Side-chain replacements in a nanobody modelled against an ABM domain protein

The starting design was a 122-residue nanobody (VHH), modelled against an ABM domain-containing protein from the SAR202 cluster. All structures and binding outcomes described here were computed, not measured. Residues are numbered sequentially along each chain, not by an antibody scheme.

Target sequence: MAHVLVKFSVESYAKWRPMFNANESFRAQAGCQSAQVFRDGNNPFEILVLFEWDELENARKFSTSPELKAAMEESGVKGEAQFNFLHEV

Starting nanobody: QVQLQESGGGLVQAGGSLRLSCAASGTIYSINTMGWYRQAPGKEREFVATITDDGSTNYADSVKGRFTISRDNAKNTVYLQMNSLKPEDTAVYYCAVNANIDSRTDRQRTYWGQGTQVTVSS

Here is the predicted structure of the unmutated complex.
Amino acid sequence: MAHVLVKFSVESYAKWRPMFNANESFRAQAGCQSAQVFRDGNNPFEILVLFEWDELENARKFSTSPELKAAMEESGVKGEAQFNFLHEV
Amino acid sequence: QVQLQESGGGLVQAGGSLRLSCAASGTIYSINTMGWYRQAPGKEREFVATITDDGSTNYADSVKGRFTISRDNAKNTVYLQMNSLKPEDTAVYYCAVNANIDSRTDRQRTYWGQGTQVTVSS
Repeated sequence: MAHVLVKFSVESYAKWRPMFNANESFRAQAGCQSAQVFRDGNNPFEILVLFEWDELENARKFSTSPELKAAMEESGVKGEAQFNFLHEV
Repeated sequence: QVQLQESGGGLVQAGGSLRLSCAASGTIYSINTMGWYRQAPGKEREFVATITDDGSTNYADSVKGRFTISRDNAKNTVYLQMNSLKPEDTAVYYCAVNANIDSRTDRQRTYWGQGTQVTVSS
């Protein structure tokens, strides 16, 4: 089990969240096992998601996919997302 | 723990119909996405259809117009109505349910069924 922490800004949580939920099947097909969603405690437009993936390589491939890029743009993700590919210690 | 009970698979002649069902039970706070995937021998698992909790649907191009996904939120059950079946639809069909089992967290996990065989004869 591999973990990825992703941080990004959104135009609107209410716009972003339904589209994030609707894209779950694409993540699952790619090897994603779970997602835990956080909002920054001081900035409601900052989102963090802690994902569990079957393998880090699959997560890395998904992170650069055109499908993900299109989904982030459509859902109102602003700027670039920060990806942290993690090993448990 | 979430348990998935699939039913409705079987053998059917080309042009026929089948209706798959998958009921989710156990510790469930909420369900986001329910869906169907399939895997033919020697091939990778492929997406078939999904439905979100608000009723939005998405289908693979190969099944559009022939398959219809629906869900009954009161029963935590997803259905796949498969019409105009072709031999190419022959596969093991897997139910997938993305759910949160703990109201204290915003964590969604995908649960998979055991699969049900669909065989379409020519």

The binder's CDR3 lay along a target strand, with Asp106, Gln108 and Thr110 forming backbone hydrogen bonds to target Val37, Ala35 and Gln33, respectively. Binder Asp106 formed a salt bridge with target Arg17, and binder Arg107 and Arg109 did so with target Glu52. Along a neighbouring target helix, Asn21, Glu24, Ser25 and Gln29 were met by binder residues that included Asn32, Tyr37, Phe47, Thr50 and Asn98. Each candidate was made from, and compared with, the best design so far, termed the parent.

1. According to the model, Ser56Ile likely diminished binding severely. Ser56, in CDR2, had no steady target contact, yet the candidate could not be docked with confidence. The contacts do not explain this, although a branched hydrophobic residue may have disturbed the loop.

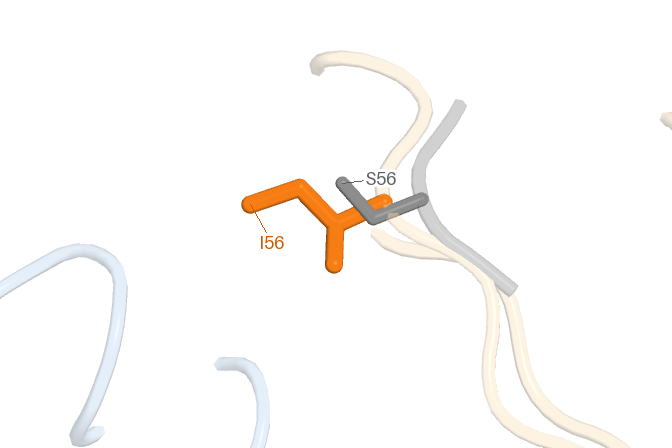
Ser56Ile, with no target residue close enough to draw; in the close-ups, old side chains are gray, new ones orange and target residues blue. In every panel, a dashed line is a polar contact in that particular model; only those that persist from model to model count as bonds in the text.

2. The predicted effect of Thr50Leu, relative to the parent, was to reduce binding greatly. Both residues rested against target Ser25 from CDR2, so no lost contact accounted for the result. This spot against the helix may favor a small polar side chain.

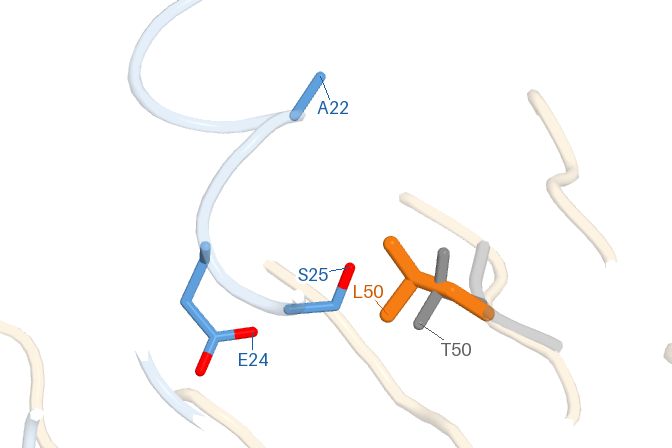
Thr50Leu beside target Ala22, Glu24 and Ser25.

3. For Asp106Ser/Arg107Tyr/Arg109Leu, computed affinity declined steeply. The replacements removed the CDR3 charges that had paired with target Arg17 and Glu52, and no reliable complex emerged. Losing those salt bridges was a plausible cause, but the share of each replacement could not be separated.

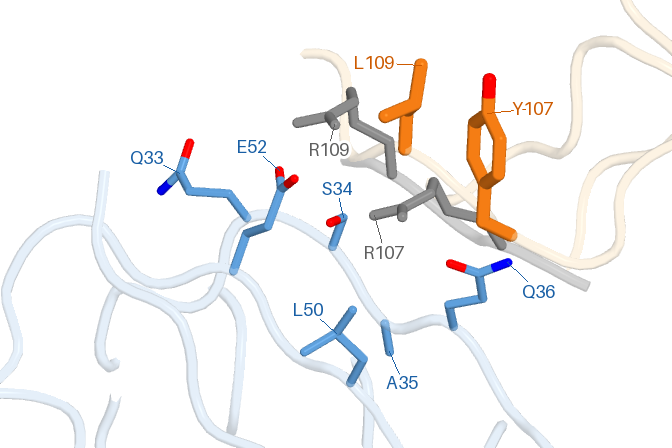
Arg107Tyr and Arg109Leu, overlaid on the parent's pose, near target Ser34, Gln36 and Glu52.

4. Asp54Gly raised the predicted affinity. Neither residue at this CDR2 position touched the target steadily, so any benefit was presumably indirect, perhaps because glycine accommodates a tight turn. This candidate became the parent.

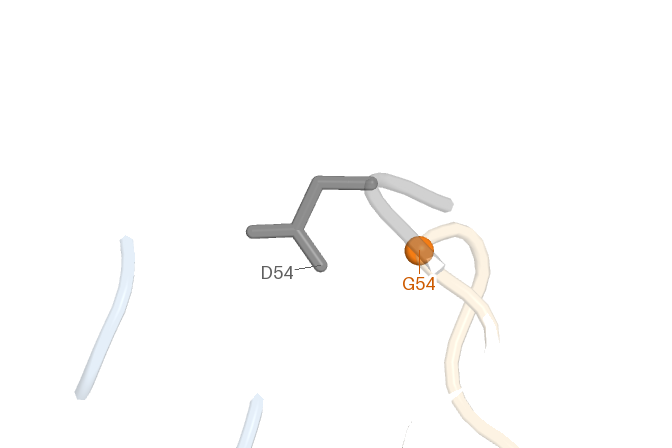
Asp54Gly, with no target residue close enough to draw.

5. With Asp106Met applied, binding was expected to weaken drastically. Asp106 had paired with target Arg17 while lying against target Val37 and bonding to its backbone. Methionine has no charge to offer the arginine, which may explain why the model found no dependable binding position.

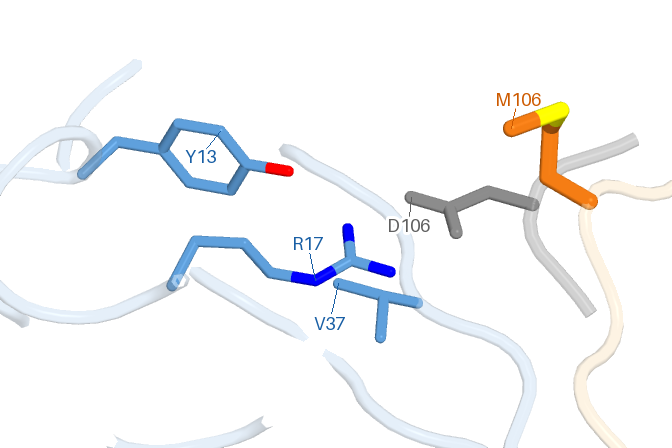
Asp106Met among target Tyr13, Arg17 and Val37.

6. Following Thr105Pro, the target was predicted to be bound far less well than by the parent. Thr105 had only grazed target Gln36, but with proline the placement of the nanobody became uncertain. Proline restricts the backbone and may have distorted CDR3 just before the segment that pairs with the target strand.

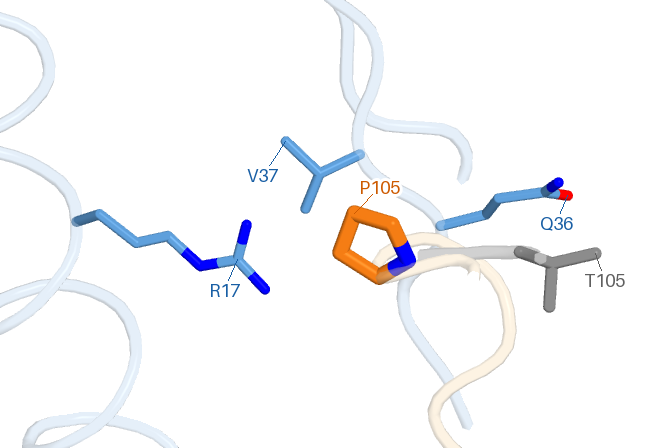
Thr105Pro, overlaid on the parent's pose, near target Arg17, Gln36 and Val37.

7. The model indicated that Gln108Tyr likely enhanced binding. The backbone hydrogen bond from this CDR3 position to target Ala35 persisted, and no new contact explained the gain. Tyrosine is well suited to strands and may have steadied the pairing. The replacement was carried forward.

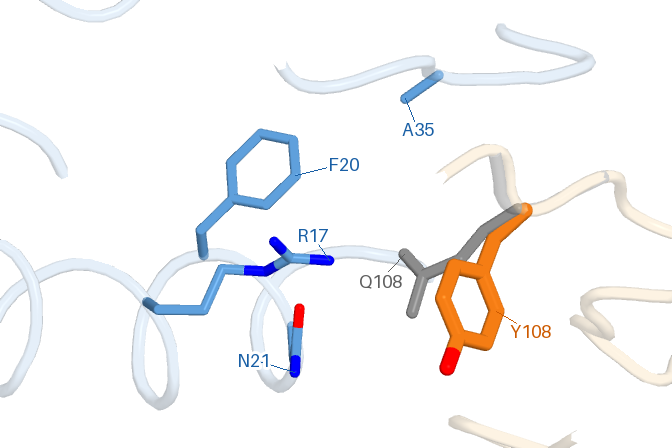
Gln108Tyr near target Arg17, Phe20, Asn21 and Ala35.

8. Relative to the parent, Asn58Leu did essentially nothing to predicted binding. Asn58 in CDR2 had made no lasting contact, whereas leucine reached the ring of target Phe26, and binder Phe47 came to rest on target Ser25. The hydrophobic pairing was chemically reasonable but brought no clear advantage, and the parent was retained.

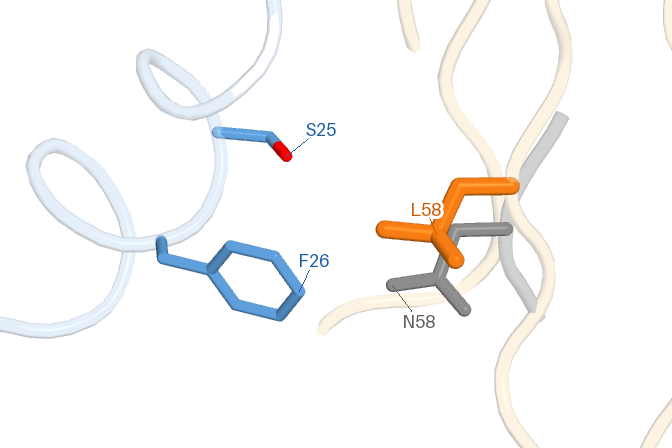
Asn58Leu beside target Ser25 and Phe26.

9. For Asn32Ser/Thr33Leu/Tyr108Phe, modelled affinity fell sharply. In the parent's CDR1, Asn32 had hydrogen-bonded to the backbone of target Asn21, and Thr33 to target Glu24. Serine has a shorter reach, leucine lacks a hydroxyl, and phenylalanine removed the hydroxyl of Tyr108. The candidate could not be placed reliably, and no single replacement could be blamed.

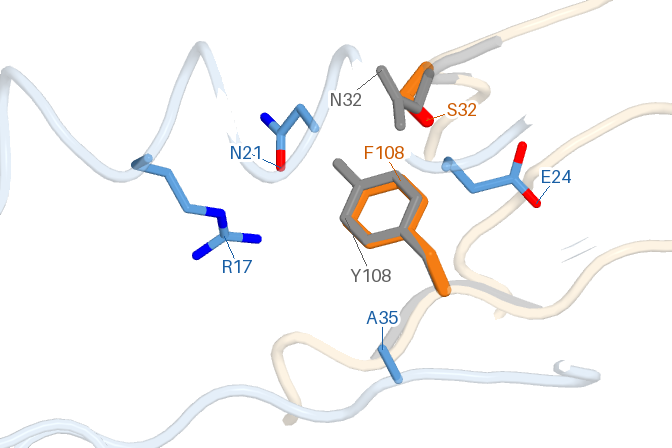
Tyr108Phe and Asn32Ser with target Arg17, Asn21, Glu24 and Ala35.

10. Together, Asn58Leu/Asn100Arg/Arg107Gln raised the computed affinity. Leu58 again met target Phe26, while position 100 in CDR3 had no steady contact before or after. Gln107 lay against target Gln36, as did Arg107, which in this parent no longer showed its salt bridge. Binder Thr105 also settled onto target Gln36. Asn58Leu alone had been neutral, suggesting that the gain came from one or both of the other replacements or from the combination. All three entered the new parent.

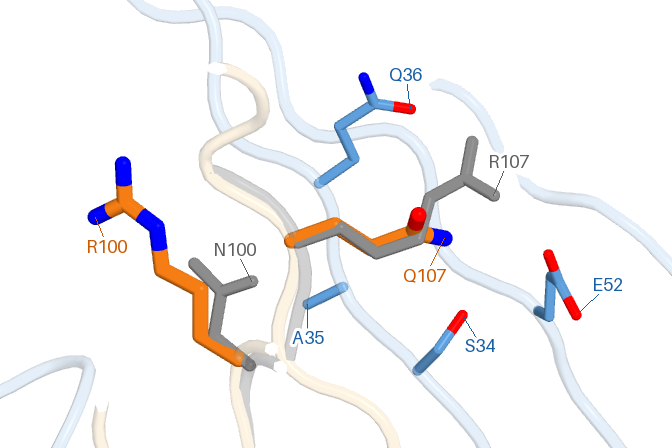
Arg107Gln and Asn100Arg, shown with target Ser34, Ala35, Gln36 and Glu52.

11. When Asp106Thr was applied, the predicted hold on the target weakened greatly. Threonine only brushed target Ala35, Gln36 and Val37, and both the salt bridge to target Arg17 and the backbone bond to Val37 disappeared. New contacts elsewhere, including binder Gln107 with target Ser34, did not compensate. Taken with the serine and methionine candidates, this suggested that the aspartate's charge anchored this end of the paired strand.

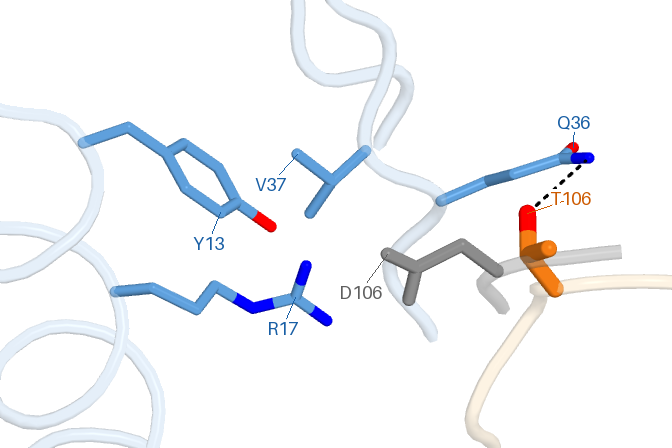
Asp106Thr among target Tyr13, Arg17, Gln36 and Val37.

12. After Thr50Val/Leu58Glu/Tyr108Gly, the target was expected to be bound much more poorly, and no trustworthy docking was obtained. Valine removed a hydroxyl beside target Ser25, glutamate put a charge where leucine had met target Phe26, and glycine probably loosened the strand opposite target Ala35. Any of these could have contributed.

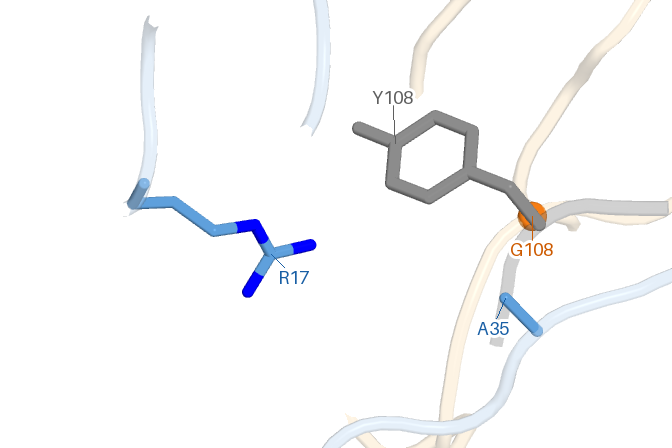
Tyr108Gly, overlaid on the parent's pose, near target Arg17 and Ala35.

13. By the model's account, Gln107Val likely diminished binding. Valine still touched target Gln36, but binder Thr105 lost its contact with that residue. A longer polar side chain, such as glutamine or the earlier arginine, may suit this polar strand surface better than a short hydrophobic one.

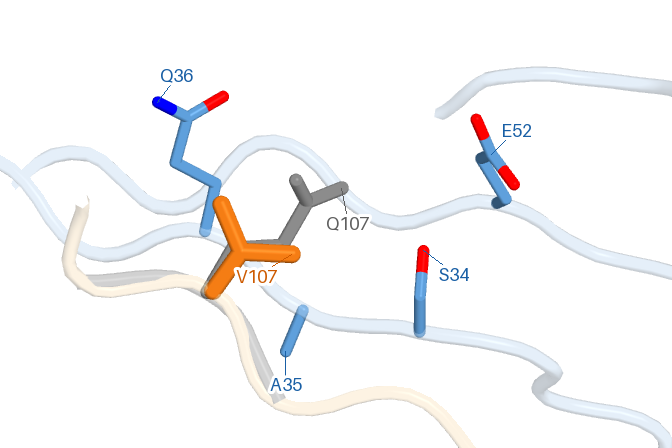
Gln107Val near target Ser34, Ala35, Gln36 and Glu52.

14. What Asn32Asp did to predicted binding was to reduce it severely, leaving the complex poorly defined. Aspartate retains the shape of asparagine but lacks the amide that could donate a hydrogen bond to the backbone of target Asn21. Its charge may also have been unwelcome near target Glu24.

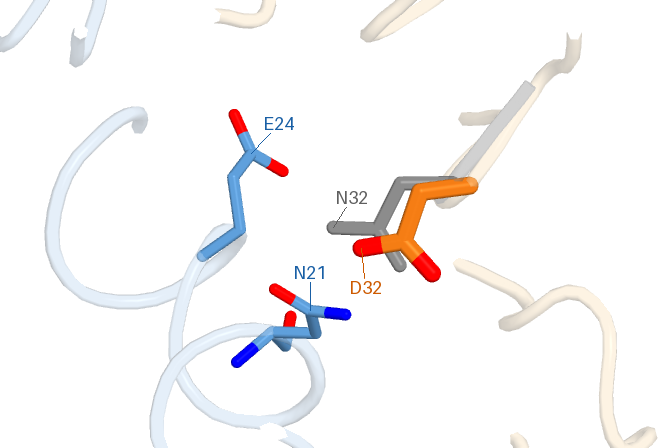
Asn32Asp, overlaid on the parent's pose, beside target Asn21 and Glu24.

15. For Asn32Lys, computed affinity dropped steeply. Lysine still touched and hydrogen-bonded to target Asn21, but the bond was no longer to its backbone, and the positive charge came close to target Arg17. Binder Phe47 and Thr105 also lost contacts. With either charge faring badly, this site appeared to favor a neutral amide.

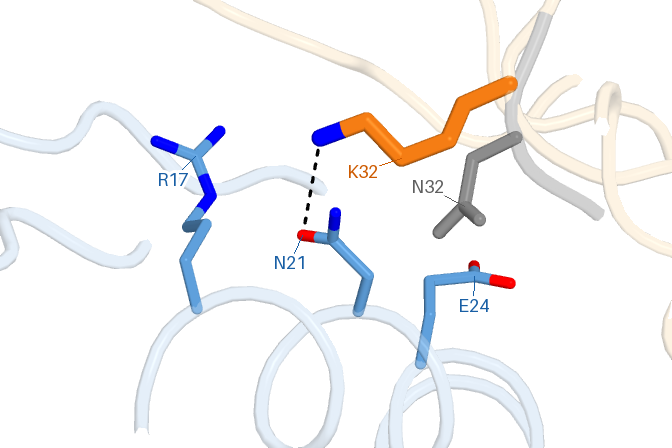
Asn32Lys with target Arg17, Asn21 and Glu24.

16. Thr110Ile lowered the predicted affinity by a wide margin. Isoleucine kept the CDR3 backbone bond to target Gln33 and leaned against that residue, but could not hydrogen-bond to target Glu24. Binder Asn98 also lost its hydrogen bond to Glu24, and binder Tyr37 parted from target Gln29. Depriving the carboxylate of two polar partners probably outweighed the added packing.

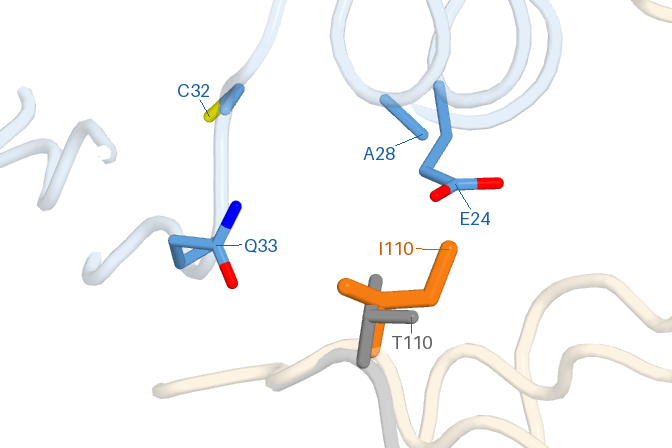
Thr110Ile among target Glu24, Ala28, Cys32 and Gln33.

17. With Thr33Gln/Gln107Arg/Tyr108Ile, binding was expected to weaken greatly, and the model settled on no credible arrangement. The replacements lengthened a partner of target Glu24, restored arginine beside target Gln36 and removed the aromatic ring opposite target Ala35. Arg107 had been compatible with earlier parents, making the other two likelier causes, though neither was isolated.

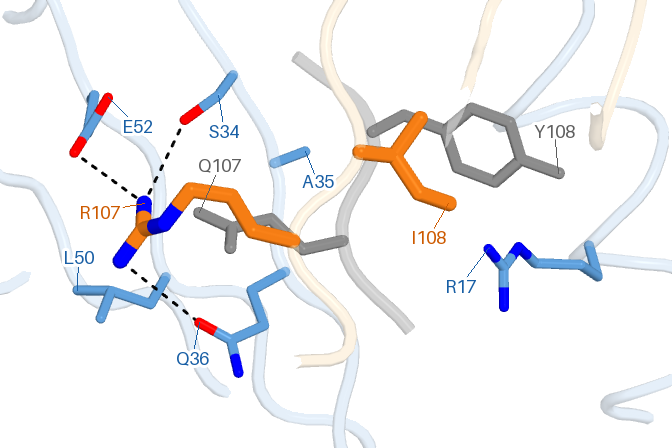
Gln107Arg and Tyr108Ile, overlaid on the parent's pose, near target Arg17, Ala35, Gln36 and Glu52.

18. Following Thr33Arg, the target was predicted to be bound far worse than by the parent. Arginine exchanged the hydrogen bond to target Glu24 for a salt bridge and pressed against target Ser25. Binder Tyr37 gained a bond to the Ser25 backbone, but binder Thr50 lost its contact with Ser25, as did binder Phe47 with target Gln29. Despite its complementary charge, arginine was probably too bulky, consistent with the poor results for candidates carrying leucine or glutamine here.

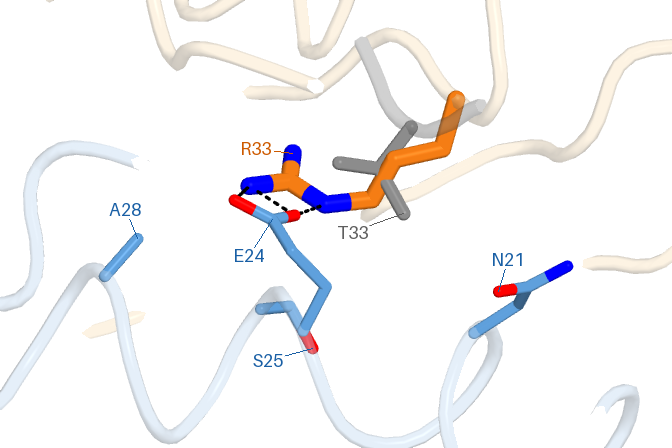
Thr33Arg beside target Asn21, Glu24, Ser25 and Ala28.

The best design overall was candidate 10, carrying Asp54Gly/Asn58Leu/Asn100Arg/Arg107Gln/Gln108Tyr. It was predicted to bind far better than the starting design, and its interface was modelled with confidence.

Final nanobody: QVQLQESGGGLVQAGGSLRLSCAASGTIYSINTMGWYRQAPGKEREFVATITDGGSTLYADSVKGRFTISRDNAKNTVYLQMNSLKPEDTAVYYCAVNARIDSRTDQYRTYWGQGTQVTVSS

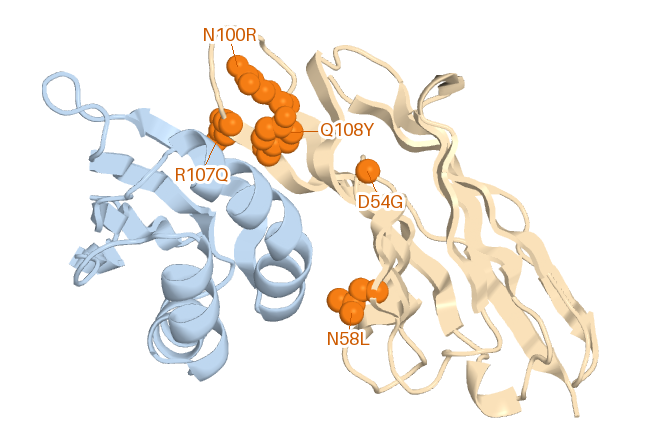
The final complex, with the target pale blue, the binder pale orange and side chains that differ from the start as orange spheres.

Against this target, the predictions favored a CDR3 whose backbone paired with target Gln33, Ala35 and Val37, with binder Asp106 supplying a negative charge for target Arg17. Along that segment they favored a long polar residue at 107 and tyrosine at 108. Arg109 retained its salt bridge to target Glu52, although it was never varied alone. At the helix, they favored compact, neutral polar side chains: binder Asn32 for target Asn21, binder Thr33, Asn98 and Thr110 around target Glu24, and binder Thr50 against target Ser25. Binder Leu58 was tolerated against target Phe26, and Gly54 helped without any steady contact. The predictions argued against a neutral residue at binder position 106, either charge at 32, bulk at 33, proline at 105, and the hydrophobic replacements tried at 50, 56, 107 and 110.